Substitutions in a minibinder against L-rhamnose mutarotase

The target was L-rhamnose mutarotase from Gammaproteobacteria, or possibly one domain of it.

Target sequence: MQQHVLMIDLVDDETMIGEYVAWHASGAVPASVISSIRDSGITAMNIYRVANRLAMVIEVTDDFSFKSKAVSDREDPDVVAWEALMARFQRPLPCAEPGEKWVIGELIFNLTATS

The site comprised a helical stretch containing E19 and W23, the S26–P30 loop and the residues just after it, and a helical stretch running from P77 to F89. A 63-residue minibinder met this surface with two helices and their connecting loop.

Starting binder: RPISKEEYSRLFREFAAAAKSLPPKEFVRESKEFLREYRRRRGGGGGSSSSSSSLFSLFRRRR

This is the structural model for those sequences.
Amino acid sequence: MQQHVLMIDLVDDETMIGEYVAWHASGAVPASVISSIRDSGITAMNIYRVANRLAMVIEVTDDFSFKSKAVSDREDPDVVAWEALMARFQRPLPCAEPGEKWVIGELIFNLTATS
Amino acid sequence: RPISKEEYSRLFREFAAAAKSLPPKEFVRESKEFLREYRRRRGGGGGSSSSSSSLFSLFRRRR
């Protein structure tokens, strides 16, 4: 089991932020998008917000691959539609590569590994 | 009447396609209306003023 943290910003507008949050309310995310996430090997996902900044924390199986998920996502019309809608609210970080949305955080400290 | 997961998925895809080209003001308005109607259709609170409303009607002009 591995953990990843990903970051992105929202457009810094209270109305847009509120709508983004509303789209993540229970049941508003299409069931097929939820299934796609689980089928990729993501076993837990939590999204946290501070102002317009988001942090996504995921737990994944050992065989999980971001590359494999990206491939299956672009072949799933429901995921494509969801990601396109979410993109209207999102503002990529300055360090993001062209076309990159969520940016993977670098692990710089692990308490358990120190011994 | 509760909306099924399958019906919601279809309505969501149609909304997302229609919203893709909306100018910003219309995008926010339609987003709010879609989620309001969805919450109402899930058996949410408050009496409905329109018993025959469908989520498809979010894209049609109203009198």

All structures and binding effects described here were model predictions, and experiments might show otherwise.

1. The first round tested Y38S, in the binder's second helix, and it was predicted to be helpful. The tyrosine had rested against target G27 and A28 and hydrogen-bonded to the G27 backbone. Serine made no lasting contact, but binder R42 gained a hydrogen bond to that backbone, so removing the ring may have given the arginine room. This design became the running best.

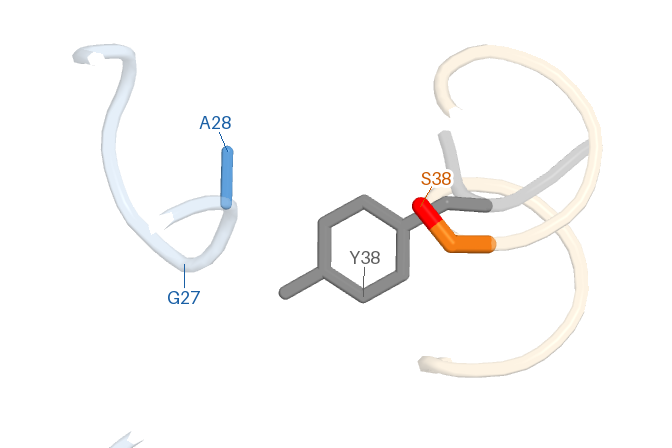
Y38S near target G27 and A28, with the old side chain in gray, the new one in orange and target residues in blue. In every panel, a dashed line is a polar contact in that particular model; the text follows the consensus of the predictions, so the two can differ.

2. K5R, in the first helix, was predicted to be harmless. Arginine lay against target A31 just as lysine had, and exchanging one long, positive side chain for another offered no evident gain. Like other neutral substitutions, it was not carried forward.

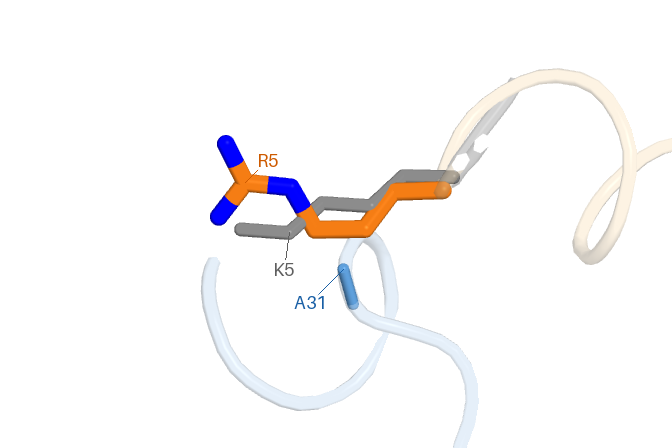
K5R beside target A31.

3. The prediction for S9A, also in the first helix, was neutral. Serine only grazed target P30, S32 and D78, and alanine still brushed the last two. The hydroxyl apparently contributed little at this stage.

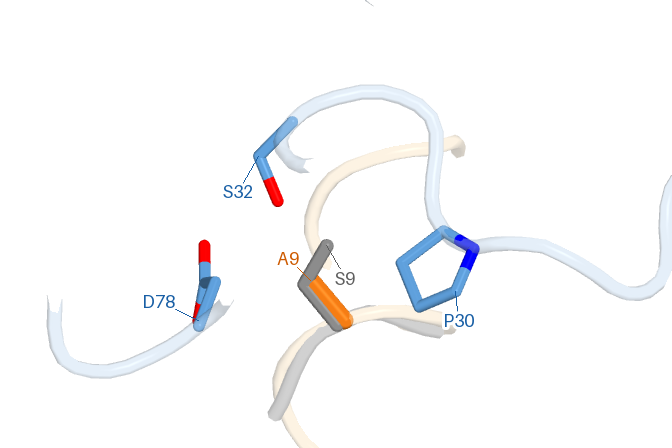
S9A with target P30, S32 and D78.

4. F12K was predicted to be severely harmful. From the first helix, the phenylalanine had nestled among target W23, P30, A81, W82 and L85. The lysine variant could not be placed reliably on the target, probably because a charged group is costly to bury in such nonpolar surroundings.

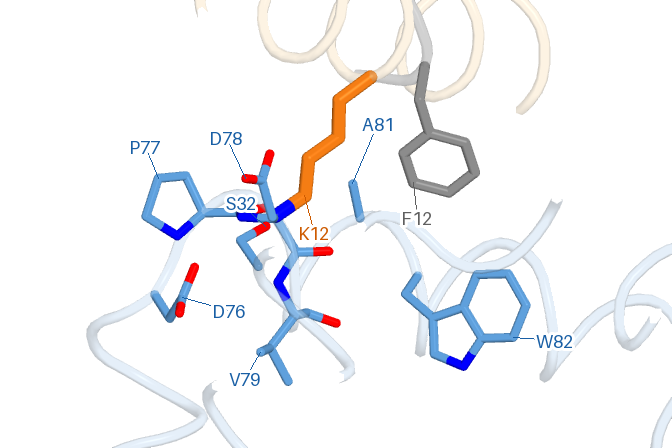
F12K laid onto the earlier design's pose, with target residues including D78, A81 and W82.

5. R13L was predicted to make little difference. The binder's arginine had touched target P77 and formed a salt bridge with D78, whereas leucine merely leaned on D78. The salt bridge from binder K32 to target E19 disappeared as well, suggesting that neither ion pair was essential.

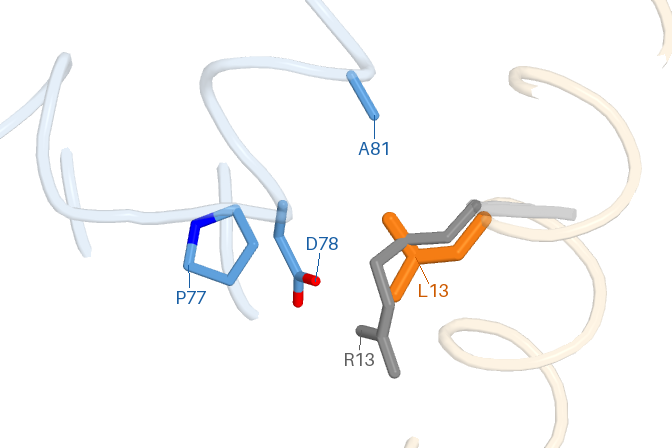
R13L with target P77, D78 and A81.

6. For F12D, the predicted harm was large. Aspartate replaced the ring that had filled the hollow around target W23, W82 and L85, and no reliable binding arrangement emerged. Since both charges had now fared badly here, the likely cause was loss of hydrophobic burial, whatever the sign of the charge.

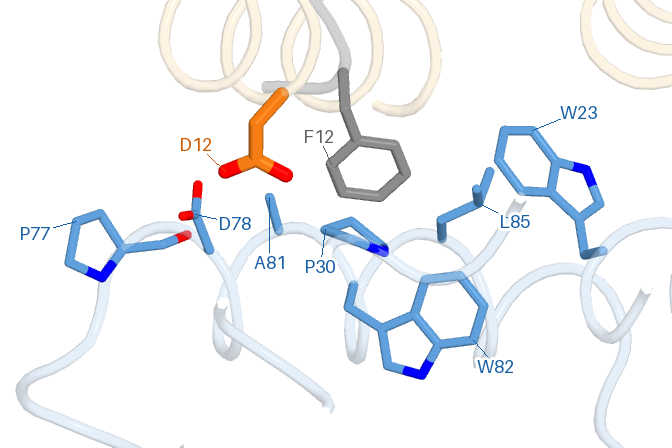
F12D laid onto the earlier design's pose, with target residues including W23, P30, W82 and L85.

7. L22N, in the loop between the binder's helices, was predicted to be very harmful. Leucine had hydrogen-bonded to target R88 through its backbone, while the variant's position on the target was uncertain. Asparagine has the same backbone, so that contact did not explain the result. The nonpolar side chain may have helped hold the loop in shape.

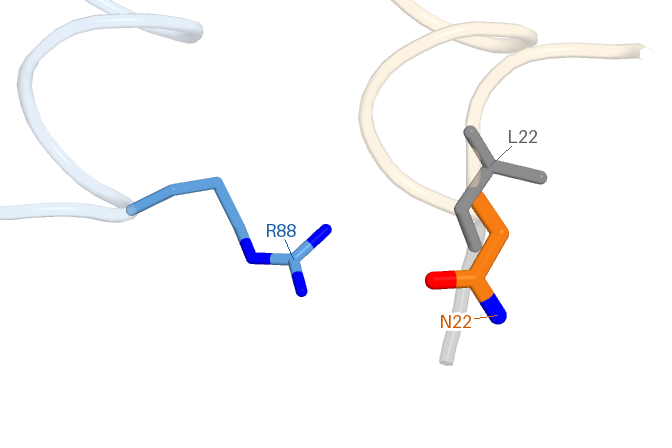
L22N laid onto the earlier design's pose, near target R88.

8. Near the binder's amino terminus, I3L was predicted to be harmless. Neither isomer stayed in contact with the target, so the exchange left the interface essentially as it had been.

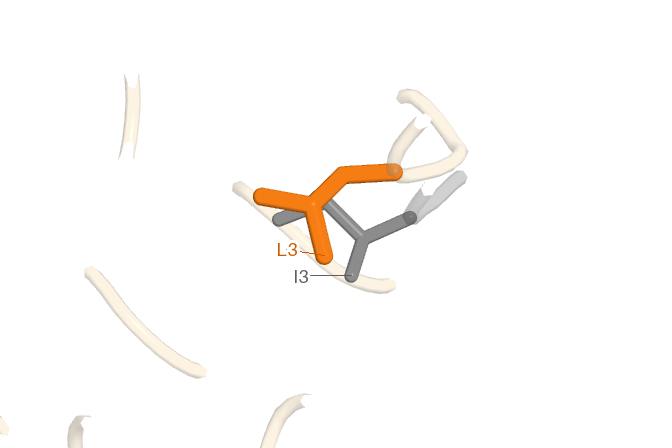
I3L, with no target residue close enough to be drawn.

9. K32R, in the second helix, came out neutral in the prediction. Lysine had lain against target E19 and formed a salt bridge with it. Arginine kept the bridge and added a hydrogen bond involving the backbone, to no apparent advantage.

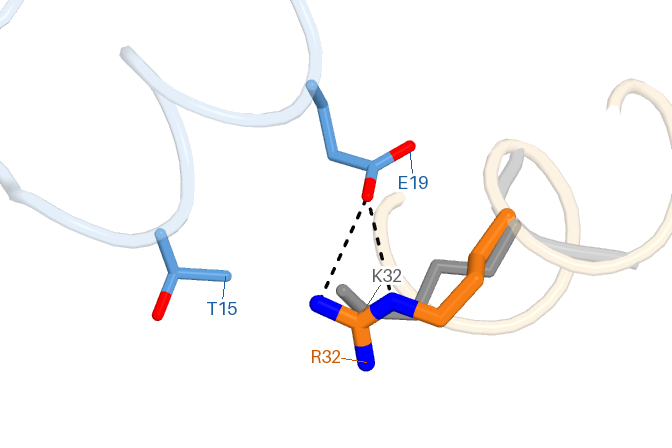
K32R with target T15 and E19.

10. F12Y was predicted to be harmful. Tyrosine retained the contacts with target W23, P30, A81 and W82 and hydrogen-bonded to the backbone of D78 and W82, but it lost L85. Binder V28 also parted from target T15, and binder K32 lost its salt bridge to E19. Accommodating the hydroxyl may have shifted the ring, at a cost the new bonds did not repay.

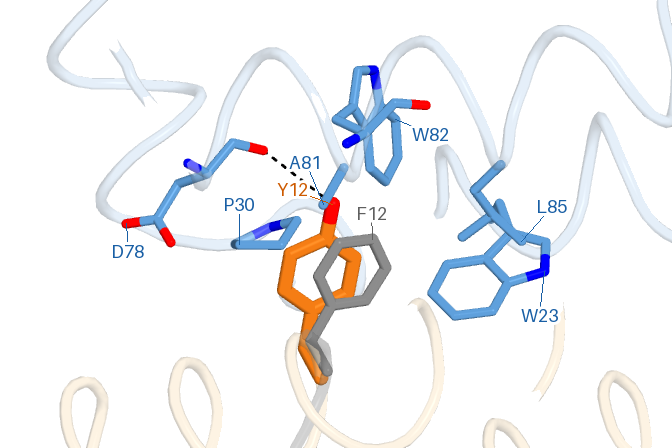
F12Y among target W23, P30, D78, A81, W82 and L85.

11. The first-helix substitution Y8M was predicted to be harmless. Tyrosine had covered target A28 and P30 and hydrogen-bonded to the A28 backbone, while methionine made no persistent contact. These interactions at the rim of the site therefore seemed dispensable.

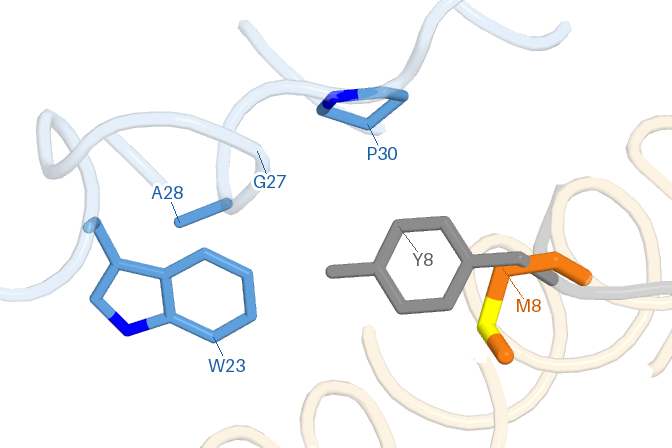
Y8M with target W23, G27, A28 and P30.

12. No real change was predicted for R13K. Lysine preserved the salt bridge to target D78 and gave up the contact with P77. Together with the leucine variant, this suggested that binder position 13 tolerated long side chains, charged or not.

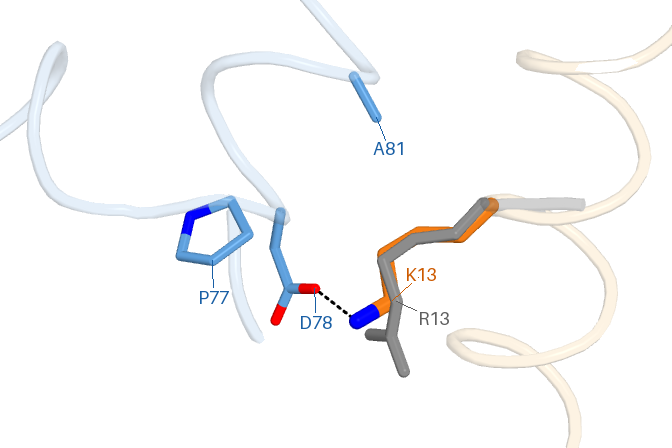
R13K with target P77, D78 and A81.

13. A16V, in the first helix, was predicted to be helpful. Both residues sat against target A81, and valine's extra methyl groups may have filled the space more snugly. Elsewhere, binder S9 gained a hydrogen bond to target D78 and binder F15 lost contact with target L85, so the source of the benefit was uncertain. The design with Y38S and A16V became the running best.

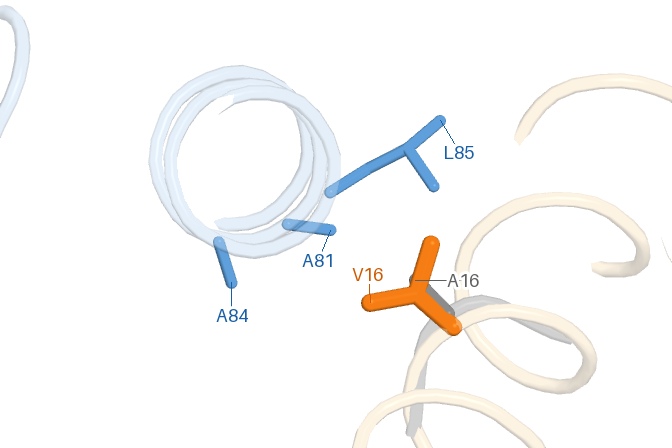
A16V with target A81, A84 and L85.

14. In the second helix, S31V was predicted to be harmful. Serine had hydrogen-bonded to target E19 and W23, and valine could only press against them, probably leaving their polar groups less well satisfied. Binder V16 reached target L85, but binder Y8 no longer rested on target A28, and the salt bridge from binder K32 to E19 was lost.

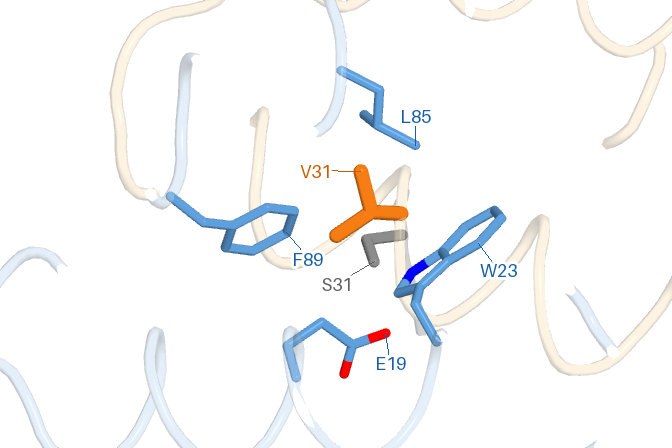
S31V with target E19, W23, L85 and F89.

15. F27L, in the same helix, was predicted to be harmless. Phenylalanine had touched target M16, L85, R88 and F89, of which leucine kept R88 and F89. Binder V16 now met target L85, and binder V28 met target M16 and E19, perhaps compensating for the smaller side chain. Hydrogen bonds from binder S9 to target D78 and from binder S31 to target E19 were lost without evident cost.

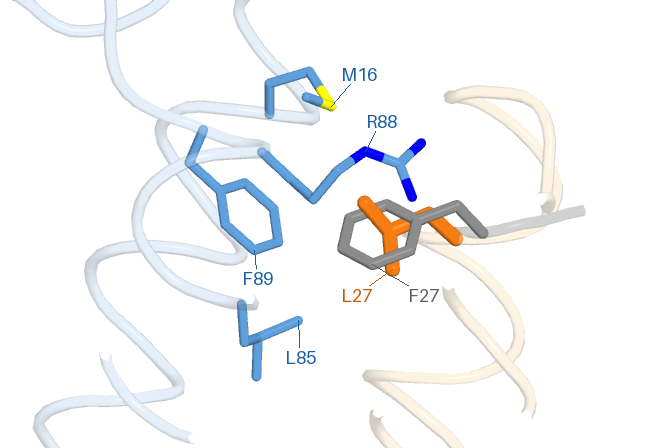
F27L with target M16, L85, R88 and F89.

16. The charge reversal K5D had a neutral predicted effect. Aspartate still lay against target A31, although the hydrogen bond from binder S9 to target D78 disappeared. With lysine, arginine and aspartate faring alike, charge seemed unimportant at this position.

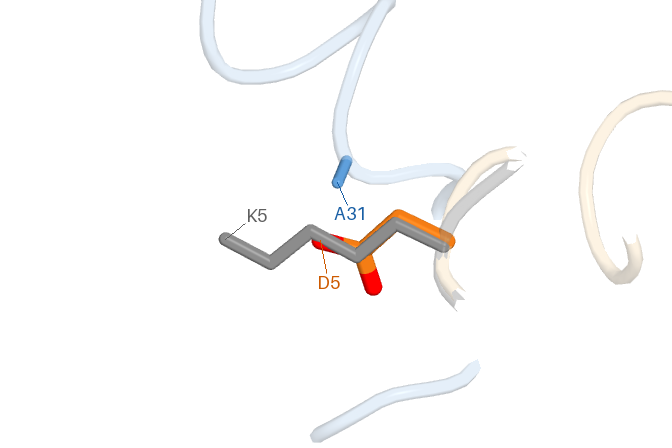
K5D beside target A31.

The best design overall carried Y38S and A16V. It was predicted to bind better than the starting design, and its interface was modelled with confidence.

Final binder: RPISKEEYSRLFREFVAAAKSLPPKEFVRESKEFLRESRRRRGGGGGSSSSSSSLFSLFRRRR

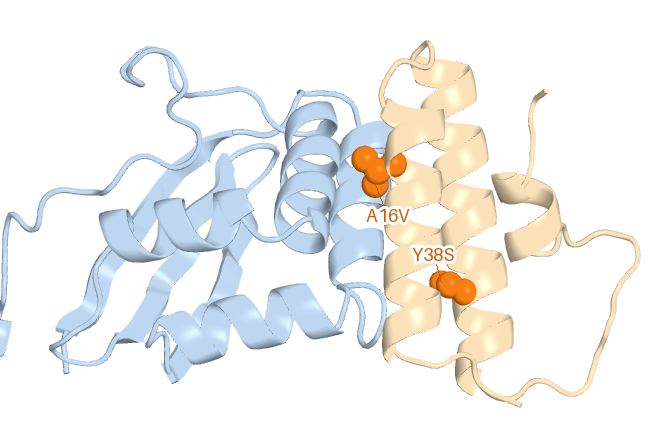
The final complex, with the target in pale blue, the binder in pale orange and the side chains that differ from the start as orange spheres.

Above all, the predictions favored phenylalanine at binder position 12, in the hydrophobic hollow formed by target W23, P30, A81, W82 and L85. They preferred valine to alanine at position 16, against target A81, and serine to tyrosine at position 38, where R42 could then bond to the target's G27 backbone. Binder F15, F34 and L35 also covered target W23, although they were never varied.

The predictions also favored serine at binder position 31, as a small hydrogen-bonding partner for target W23 and E19, and leucine at position 22, where the backbone of binder A19, K20 and L22 engaged target R88. Either phenylalanine or leucine served at position 27, facing target R88 and F89. Binder positions 3, 5, 8, 9, 13 and 32 tolerated every substitution tried. The choices to avoid, according to the predictions, were a charge or an added hydroxyl at position 12, asparagine at 22 and valine at 31.